The target is the C-terminal domain-containing protein Tdi1, a type VI secretion immunity protein from Pseudomonadota. The site lay toward the end of its chain, where helices, strands and loops came together, and the binder was a 63-residue miniprotein with two helices.

Target sequence: MTTLTWSDIFIDASLLDTSGLLANWPKTMTGKMRALGCSAFGDLYFERQNGHIERLDLLEGGTHIIASDIEEFQIMMNSPEWQETNLLTEGMCLLKEKGVERGANQFYGFAPHPAFVGRIDWANAIALDANVWHSICAQILDGNE

Starting binder: SEEEREKRRMRAFLTSKLNKLKEPAEGIVDQYREDGDFGKAATKDDSFNKFAEAFDKYIDDNY

Co-folded model of the target and the binder:
């Protein structure tokens, strides 16, 4: 059955070694920030000192502002449309139906990384240790624009 | 053929990208085999190797 719970699609920062994950991105992740959590695919959501909520994108690299403040972010997170766009809930359902499960300290990664092939191919998704997936992504994307 | 040359180019490109990736340094947890198995069975699994093997299979399957 492909019912998703919140913990399936968003991993609270308190459950992750966010300092370890951030260490993979010395060029992209600079300045003060407060980690909020990750998607099942490892994208990191965080609050900047100015209150903006940003996302570290593990597939395209870089960061993007996604909300003007934490209150707006919390409202957006409850929207199914936002969840599909940002947390890839349809793809999550597909992976669960195929029996591709992830553990507590794992993200779904892709082999090869989508940057090398130009698209997400769900057949290539595999569960990987969170730090390993961040390291792979950062080696491809951190400061390599 | 032109198709064959393009496949060789793509194979070389992807193989090069894979070979440039480095496994992150990870602690090794002591663990014994079935009778008390240690680290290799319980913790650091082979995520980087799992990724690399899947990447290699993709290359072989498509190029």
């Amino acid at each position: 059955m492909t019912t998703l719970t919140w913990s399936d699609i968003f991993i609270d920062a308190s459950l992750l070694d966010t300092s370890g994950l951030l260490a993979n991105w010395p060029k992209t992740m600079t300045g003060k920030m407060r980690a909020l959590g990750c998607s099942a695919f490892g994208d990191l959501y965080f609050e900047r000192q100015n209150g903006h909520i940003e996302r570290l994108d593990l597939l395209e690299g870089g960061t993007h502002i996604i909300a003007s403040d934490i209150e707006e972010f919390q409202i957006m997170m409850n929207s199914p449309e936002w969840q599909e766009t940002n947390l890839l809930t349809e793809g999550m359902c597909l992976l669960k139906e195929k029996g591709v499960e992830r553990g507590a300290n794992q993200f779904y990664g892709f082999a090869p990384h989508p940057a090398f092939v130009g698209r997400i191919d769900w057949a290539n998704a595999i569960a990987l240790d969170a730090n390993v997936w961040h390291s792979i992504c950062a080696q491809i994307l951190d400061g390599n624009e | 053929s032109e198709e064959e040359r393009e496949k060789r180019r793509m194979r070389a490109f992807l193989t090069s990208k894979l070979n440039k990736l480095k496994e992150p340094a990870e602690g090794i947890v002591d663990q014994y085999r079935e009778d008390g198995d240690f680290g290799k069975a319980a913790t650091k699994d082979d995520s980087f190797n799992k990724f690399a093997e899947a990447f290699d299979k993709y290359i072989d399957d498509n190029y």

Nothing was measured in the lab: the structures were predicted, and each outcome was judged from a computed score for the interface.

At the start, the binder's first helix touched target F116 through K17, target Q139 through L21 and K22, and target V132 and S135 through P24. On its second helix, S47, F48, K50 and F51 covered a largely nonpolar patch including target A111, I126, L128, V132 and I136, while F55 and Y58 lay around target P112. Every substitution below is in the binder, and each mutant was made from the running best and compared with it. Residues numbered above 100 belong to the target.

The first mutant, L21Q+F55T, made the modelled interaction much weaker. L21 had rested against Q139, and F55 against P112 and F116, but the mutant could not be placed reliably on the target. Losing two hydrophobic side chains was a plausible cause, though their effects could not be separated.

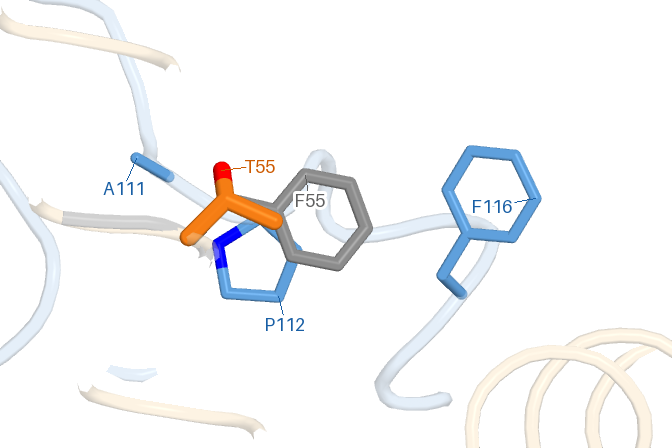
F55T near target A111, P112 and F116, with the old side chain in gray, the new one in orange and target residues in blue. Here and below, any dashes link polar atoms that lie close in one sampled model; only those that persist from model to model count as bonds in the text.

L14R+F55Y was far inferior by the score, and its placement was also uncertain. L14 had only grazed F116, while F55 had met both P112 and F116. A charge and a hydroxyl arrived together beside this nonpolar surface, so neither could be blamed alone.

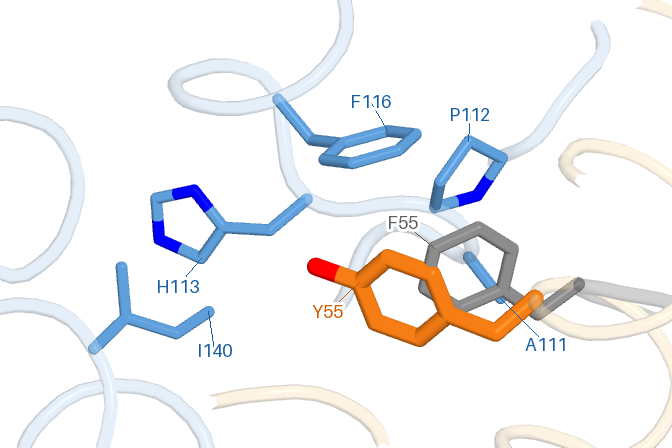
F55Y with target P112, H113 and F116 nearby.

With K22A+Y58S, the modelled interaction hardly changed. A22 kept the hydrogen bond to Q139, which ran through the backbone and needed no lysine. S58 still touched P112 but lost the tyrosine's contacts with V117 and N124, while L14 settled against F116. The starting design remained the running best.

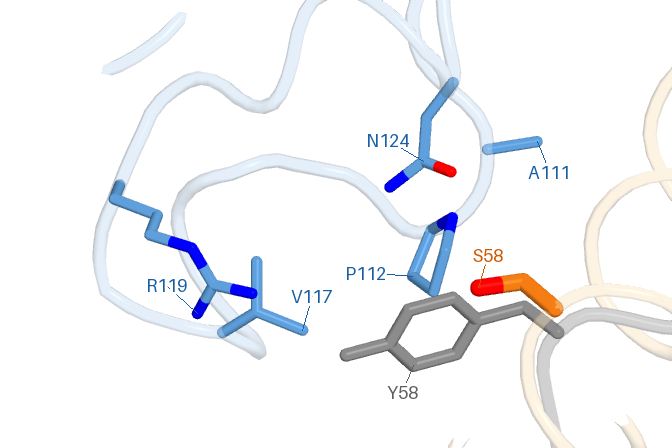
Y58S beside target P112, V117 and N124.

F13Y+P24A strengthened the modelled interaction and became the running best. Y13 lay against F116, which the phenylalanine had only brushed, and A24 met Q139 where the proline had met V132 and S135. L21 reached I136 and K44 formed a salt bridge with D129, although K22 lost its hydrogen bond and F51 left F110. Removing a proline from a helix may have let the binder reseat itself, but neither substitution was tested alone.

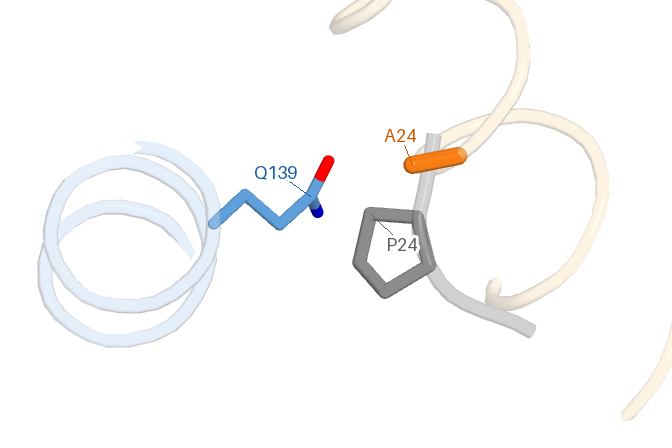
P24A near target Q139, with the old binder laid onto the new pose.

F51L+Y58F proved inferior by the score. L51 kept A111, L128 and I136 and added W133, and F58 had the same partners as the tyrosine. Elsewhere, L21 slipped off Q139 and S47 lost its side-on contact with D129. These small shifts did not clearly explain the decline.

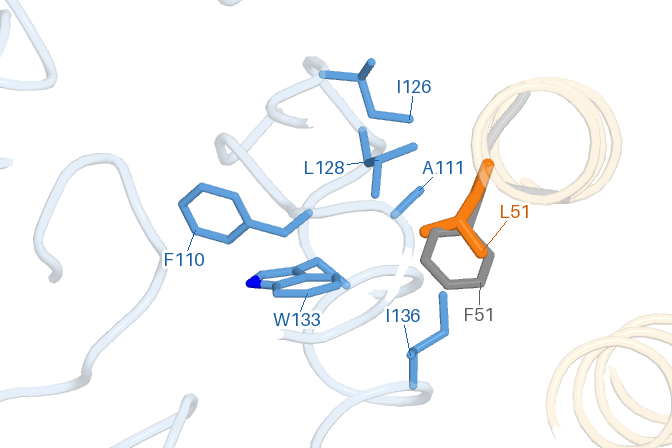
F51L among target A111, L128, W133 and I136.

A24I+F51V left the score about level. I24 touched Q139 as the alanine had, and V51 kept the phenylalanine's nonpolar partners while adding I126. In this pairing, then, position 51 did not need a ring. L21 and S47 lost the same contacts as in the previous mutant, which made those losses a poor explanation for that result.

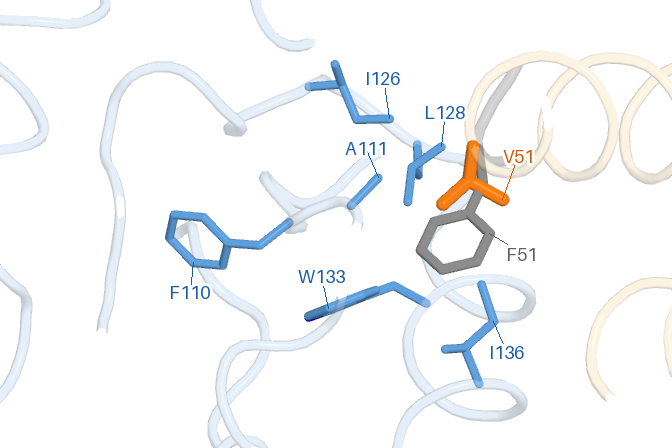
F51V among target A111, I126, L128 and I136.

L21R+K44V brought no real change in the modelled interaction. R21 gave up the leucine's contact with I136, but hydrogen-bonded to Q139, touched I140 and formed a salt bridge with E145. V44 stayed against V132 but could not keep the lysine's salt bridge with D129. One ion pair may have offset the other, and neither substitution was kept.

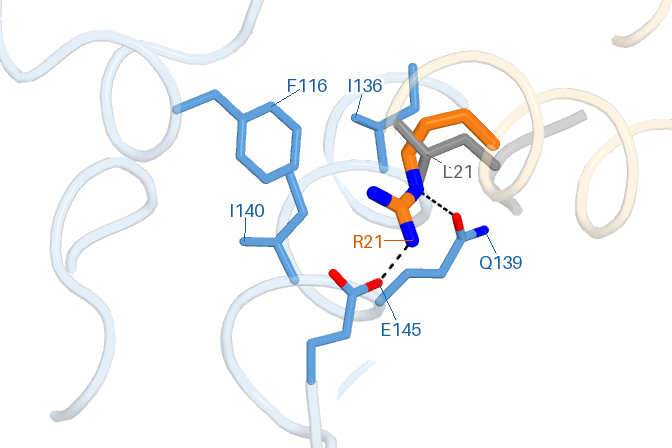
L21R near target Q139, I140 and E145.

K44Y+D45E was superior by the score and was carried forward as the running best. Y44 traded the D129 salt bridge for a position against V132 and S135, with a hydrogen bond to S135. A ring bearing a hydroxyl seemed well suited to this partly polar helix surface. Y32 also gained a hydrogen bond to N131 and T43 reached D129, while K50 lost its bond to the A127 backbone. Position 45 made no lasting contact as either acid, so the tyrosine was the likelier contributor, though it was not isolated.

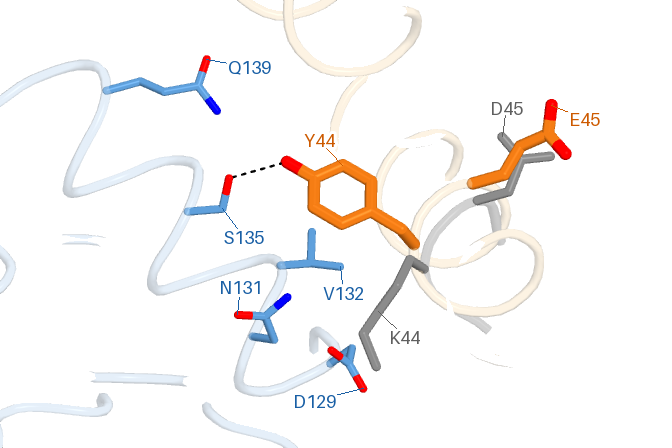
K44Y+D45E with target D129, N131, V132 and S135.

After K17Q+A54F, the score stayed much the same. Q17 lay against F116 just as the lysine had, suggesting that this contact did not depend on charge. F54 reached I126, which the alanine had only skimmed, and K50 regained its bond to the A127 backbone. The added contact brought no predicted benefit.

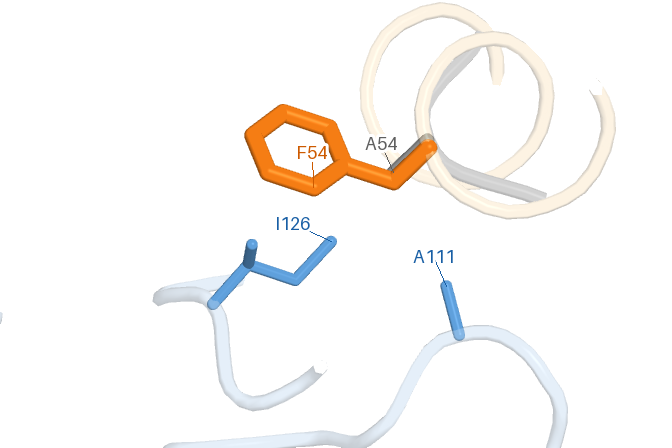
A54F beside target A111 and I126.

S47T+A54G was likewise neutral by the score. T47 kept D129 and V132 and added L128, but lacked the serine's hydrogen bond to the D129 backbone. G54 remained on the fringe of A111. Elsewhere, Y44 and K50 gained hydrogen bonds to Q139 and A127 as Y32 lost its bond to N131, so the changes may have balanced.

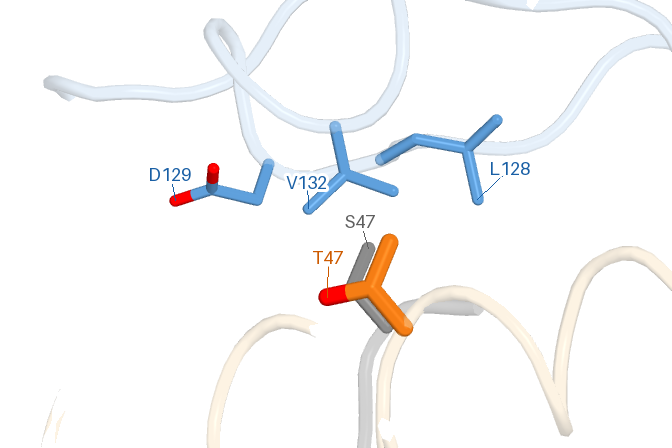
S47T beside target L128, D129 and V132.

The modelled interaction became much weaker with Y44V+F48L. V44 still touched V132 but lost both the contact and the hydrogen bond with S135. L48 lost the phenylalanine's hold on I136 and only grazed V132, while the Y32 and T43 contacts with N131 and D129 disappeared. Shrinking two neighbouring aromatic residues probably left this target helix poorly covered.

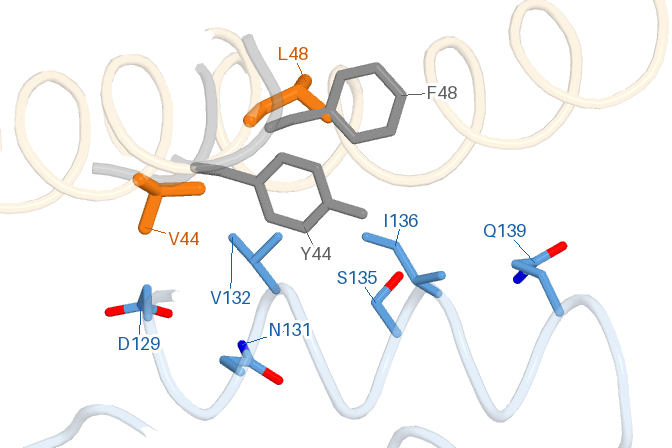
Y44V+F48L facing target V132, S135 and I136.

F51Y+F55K was also far inferior by the score. Y51 kept A111, L128 and I136, but brought a hydroxyl among them with no hydrogen bond to show for it. K55 kept P112 and lost F116, and Y44 shifted from S135 toward N131. Putting a charge in place of a ring on nonpolar surface may have been costly, though both substitutions could have contributed.

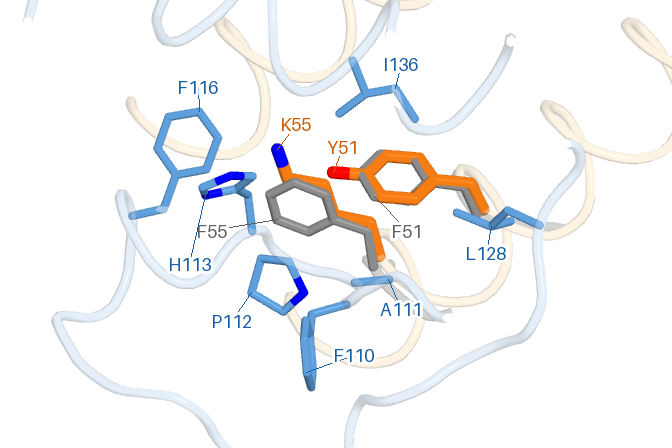
F51Y+F55K with target A111, P112, F116, L128 and I136.

Y13L+D61E made little difference to the modelled interaction. L13 lost the tyrosine's contact with F116, and position 61 made no consistent contact before or after. The ring at 13 thus appeared dispensable here, a reason not to credit it with the earlier gain from F13Y+P24A.

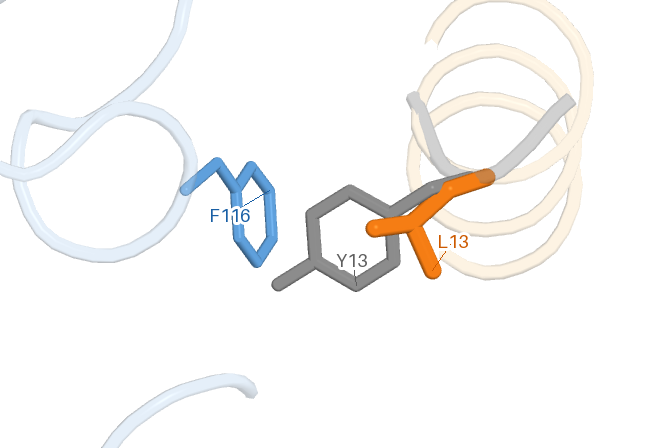
Y13L near target F116.

For S47N+E53D, the score again held steady. N47 reproduced the serine's hydrogen bond to the D129 backbone and its contacts with D129 and V132, as another small polar side chain might. Neither acid at 53 engaged the target. The running best was still the design from K44Y+D45E.

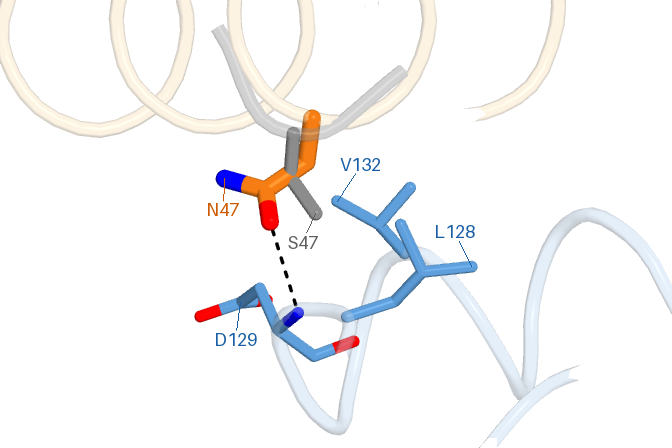
S47N beside target L128, D129 and V132.

K17Y+F51L weakened the modelled interaction. Y17 kept F116, reached I140 and hydrogen-bonded to the Q139 backbone, while L51 exchanged A111 for W133. However, Y44 lay less closely on S135, S47 left V132 and Y58 left V117. Both mutants containing F51L had now declined, which cast suspicion on leucine, but the tolerated valine argued against size alone as the reason.

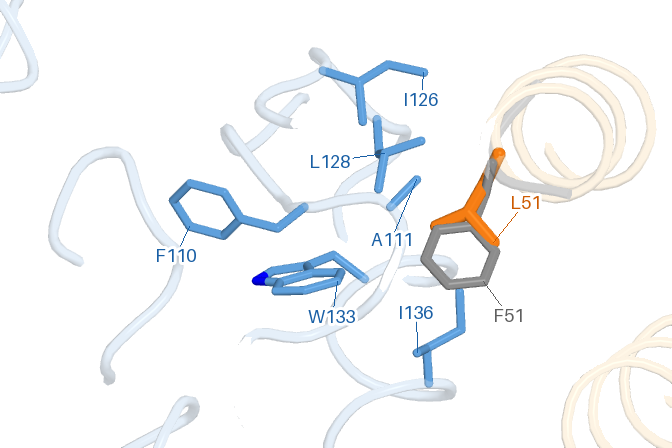
F51L with target A111, L128, W133 and I136 around it.

F51W+F55Y came out about even by the score. W51 kept the phenylalanine's partners, extended to F110, P112, I126 and W133, and hydrogen-bonded to the F110 backbone. The pocket evidently had room for a larger ring, without any predicted reward for filling it. Y55 kept P112 and F116, suggesting that the failure of L14R+F55Y owed more to the arginine or to the earlier background.

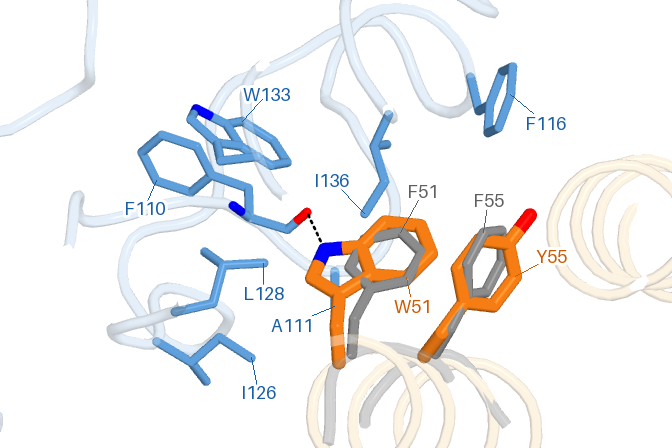
F51W+F55Y with target F110, A111, F116, W133 and I136.

Y44V+F51Y was inferior by the score. V44 again lost S135, and the Y32 bond to N131 went too. Y51 added contacts with F110 and I126 and this time hydrogen-bonded to the backbones of F110 and H113, yet the pair still fell short. The decline was smaller than with Y44V+F48L, hinting that F48 mattered, although the tyrosine at 51 clouded the comparison.

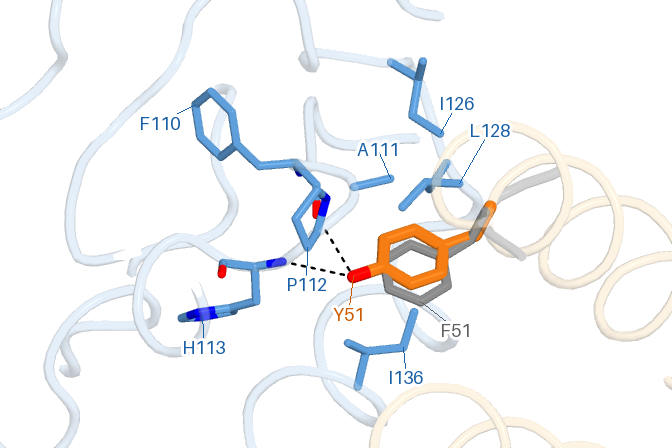
F51Y among target F110, A111, H113, L128 and I136.

With L14Y+K50F, the modelled interaction was essentially unchanged. Y14 lay against P112 and F116, and F50 against I126, where the old side chains had made only glancing contact. Meanwhile, Y13 lost F116 and Y58 lost V117, so the new rings may have redistributed contact more than they added to it.

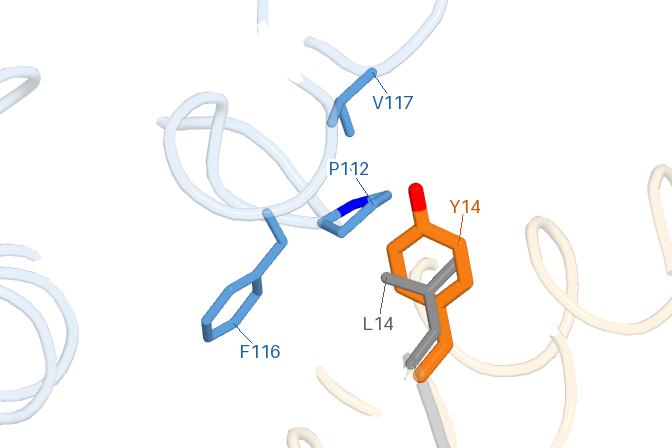
L14Y beside target P112, F116 and V117.

L21R+F55Y neither raised nor lowered the score appreciably. R21 gave up the leucine's contact with F116 and again formed a hydrogen bond with Q139 and a salt bridge with E145. Y55 kept P112 and exchanged F116 for A111. Arginine at 21 and tyrosine at 55 had each now been tolerated twice, with no gain.

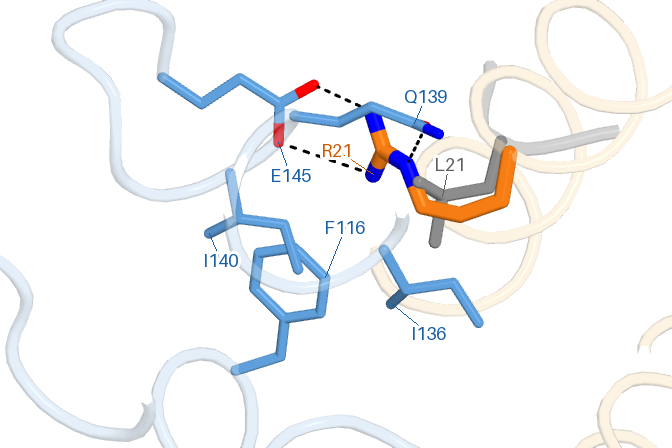
L21R with target F116, Q139 and E145 nearby.

The best design overall was therefore the one carrying F13Y+P24A+K44Y+D45E. It was far superior to the start by the score, and its interface was predicted with confidence.

Final binder: SEEEREKRRMRAYLTSKLNKLKEAAEGIVDQYREDGDFGKAATYEDSFNKFAEAFDKYIDDNY

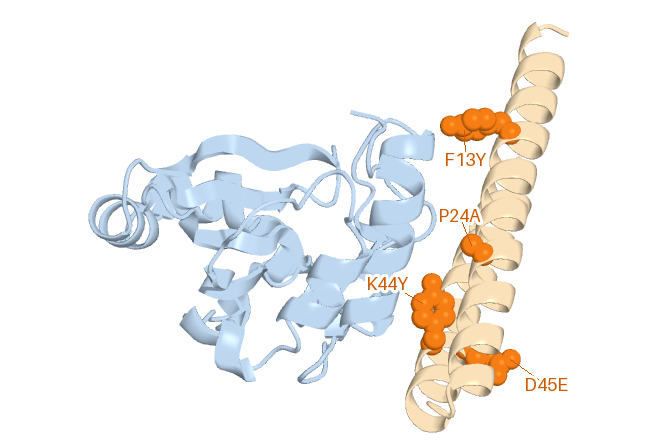
The final complex, with the target in pale blue, the binder in pale orange and the side chains that differ from the start as orange spheres.

For this target, the predictions favored an interface carried mainly by the binder's second helix: tyrosine at 44 against target V132 and S135, phenylalanine at 48 against I136, a hydrophobic residue at 51 among A111, L128 and I136, and an aromatic ring at 55 by P112 and F116. Phenylalanine was the retained choice at 51, with valine and tryptophan tolerated. Position 47 accepted serine, threonine or asparagine beside target D129. On the first helix, alanine or isoleucine served at 24 in place of proline, and leucine or arginine at 21 beside target Q139. Positions 13, 17 and 58 looked more forgiving.

The predictions argued against shrinking the rings at 44 and 48, against threonine or lysine at 55, against leucine or tyrosine at 51, and against arginine at 14, although each warning came from paired substitutions. They favored keeping the central nonpolar patch covered, with hydrogen bonds along its edge, while extra bulk or new salt bridges at the rim gave no expected gain in binding.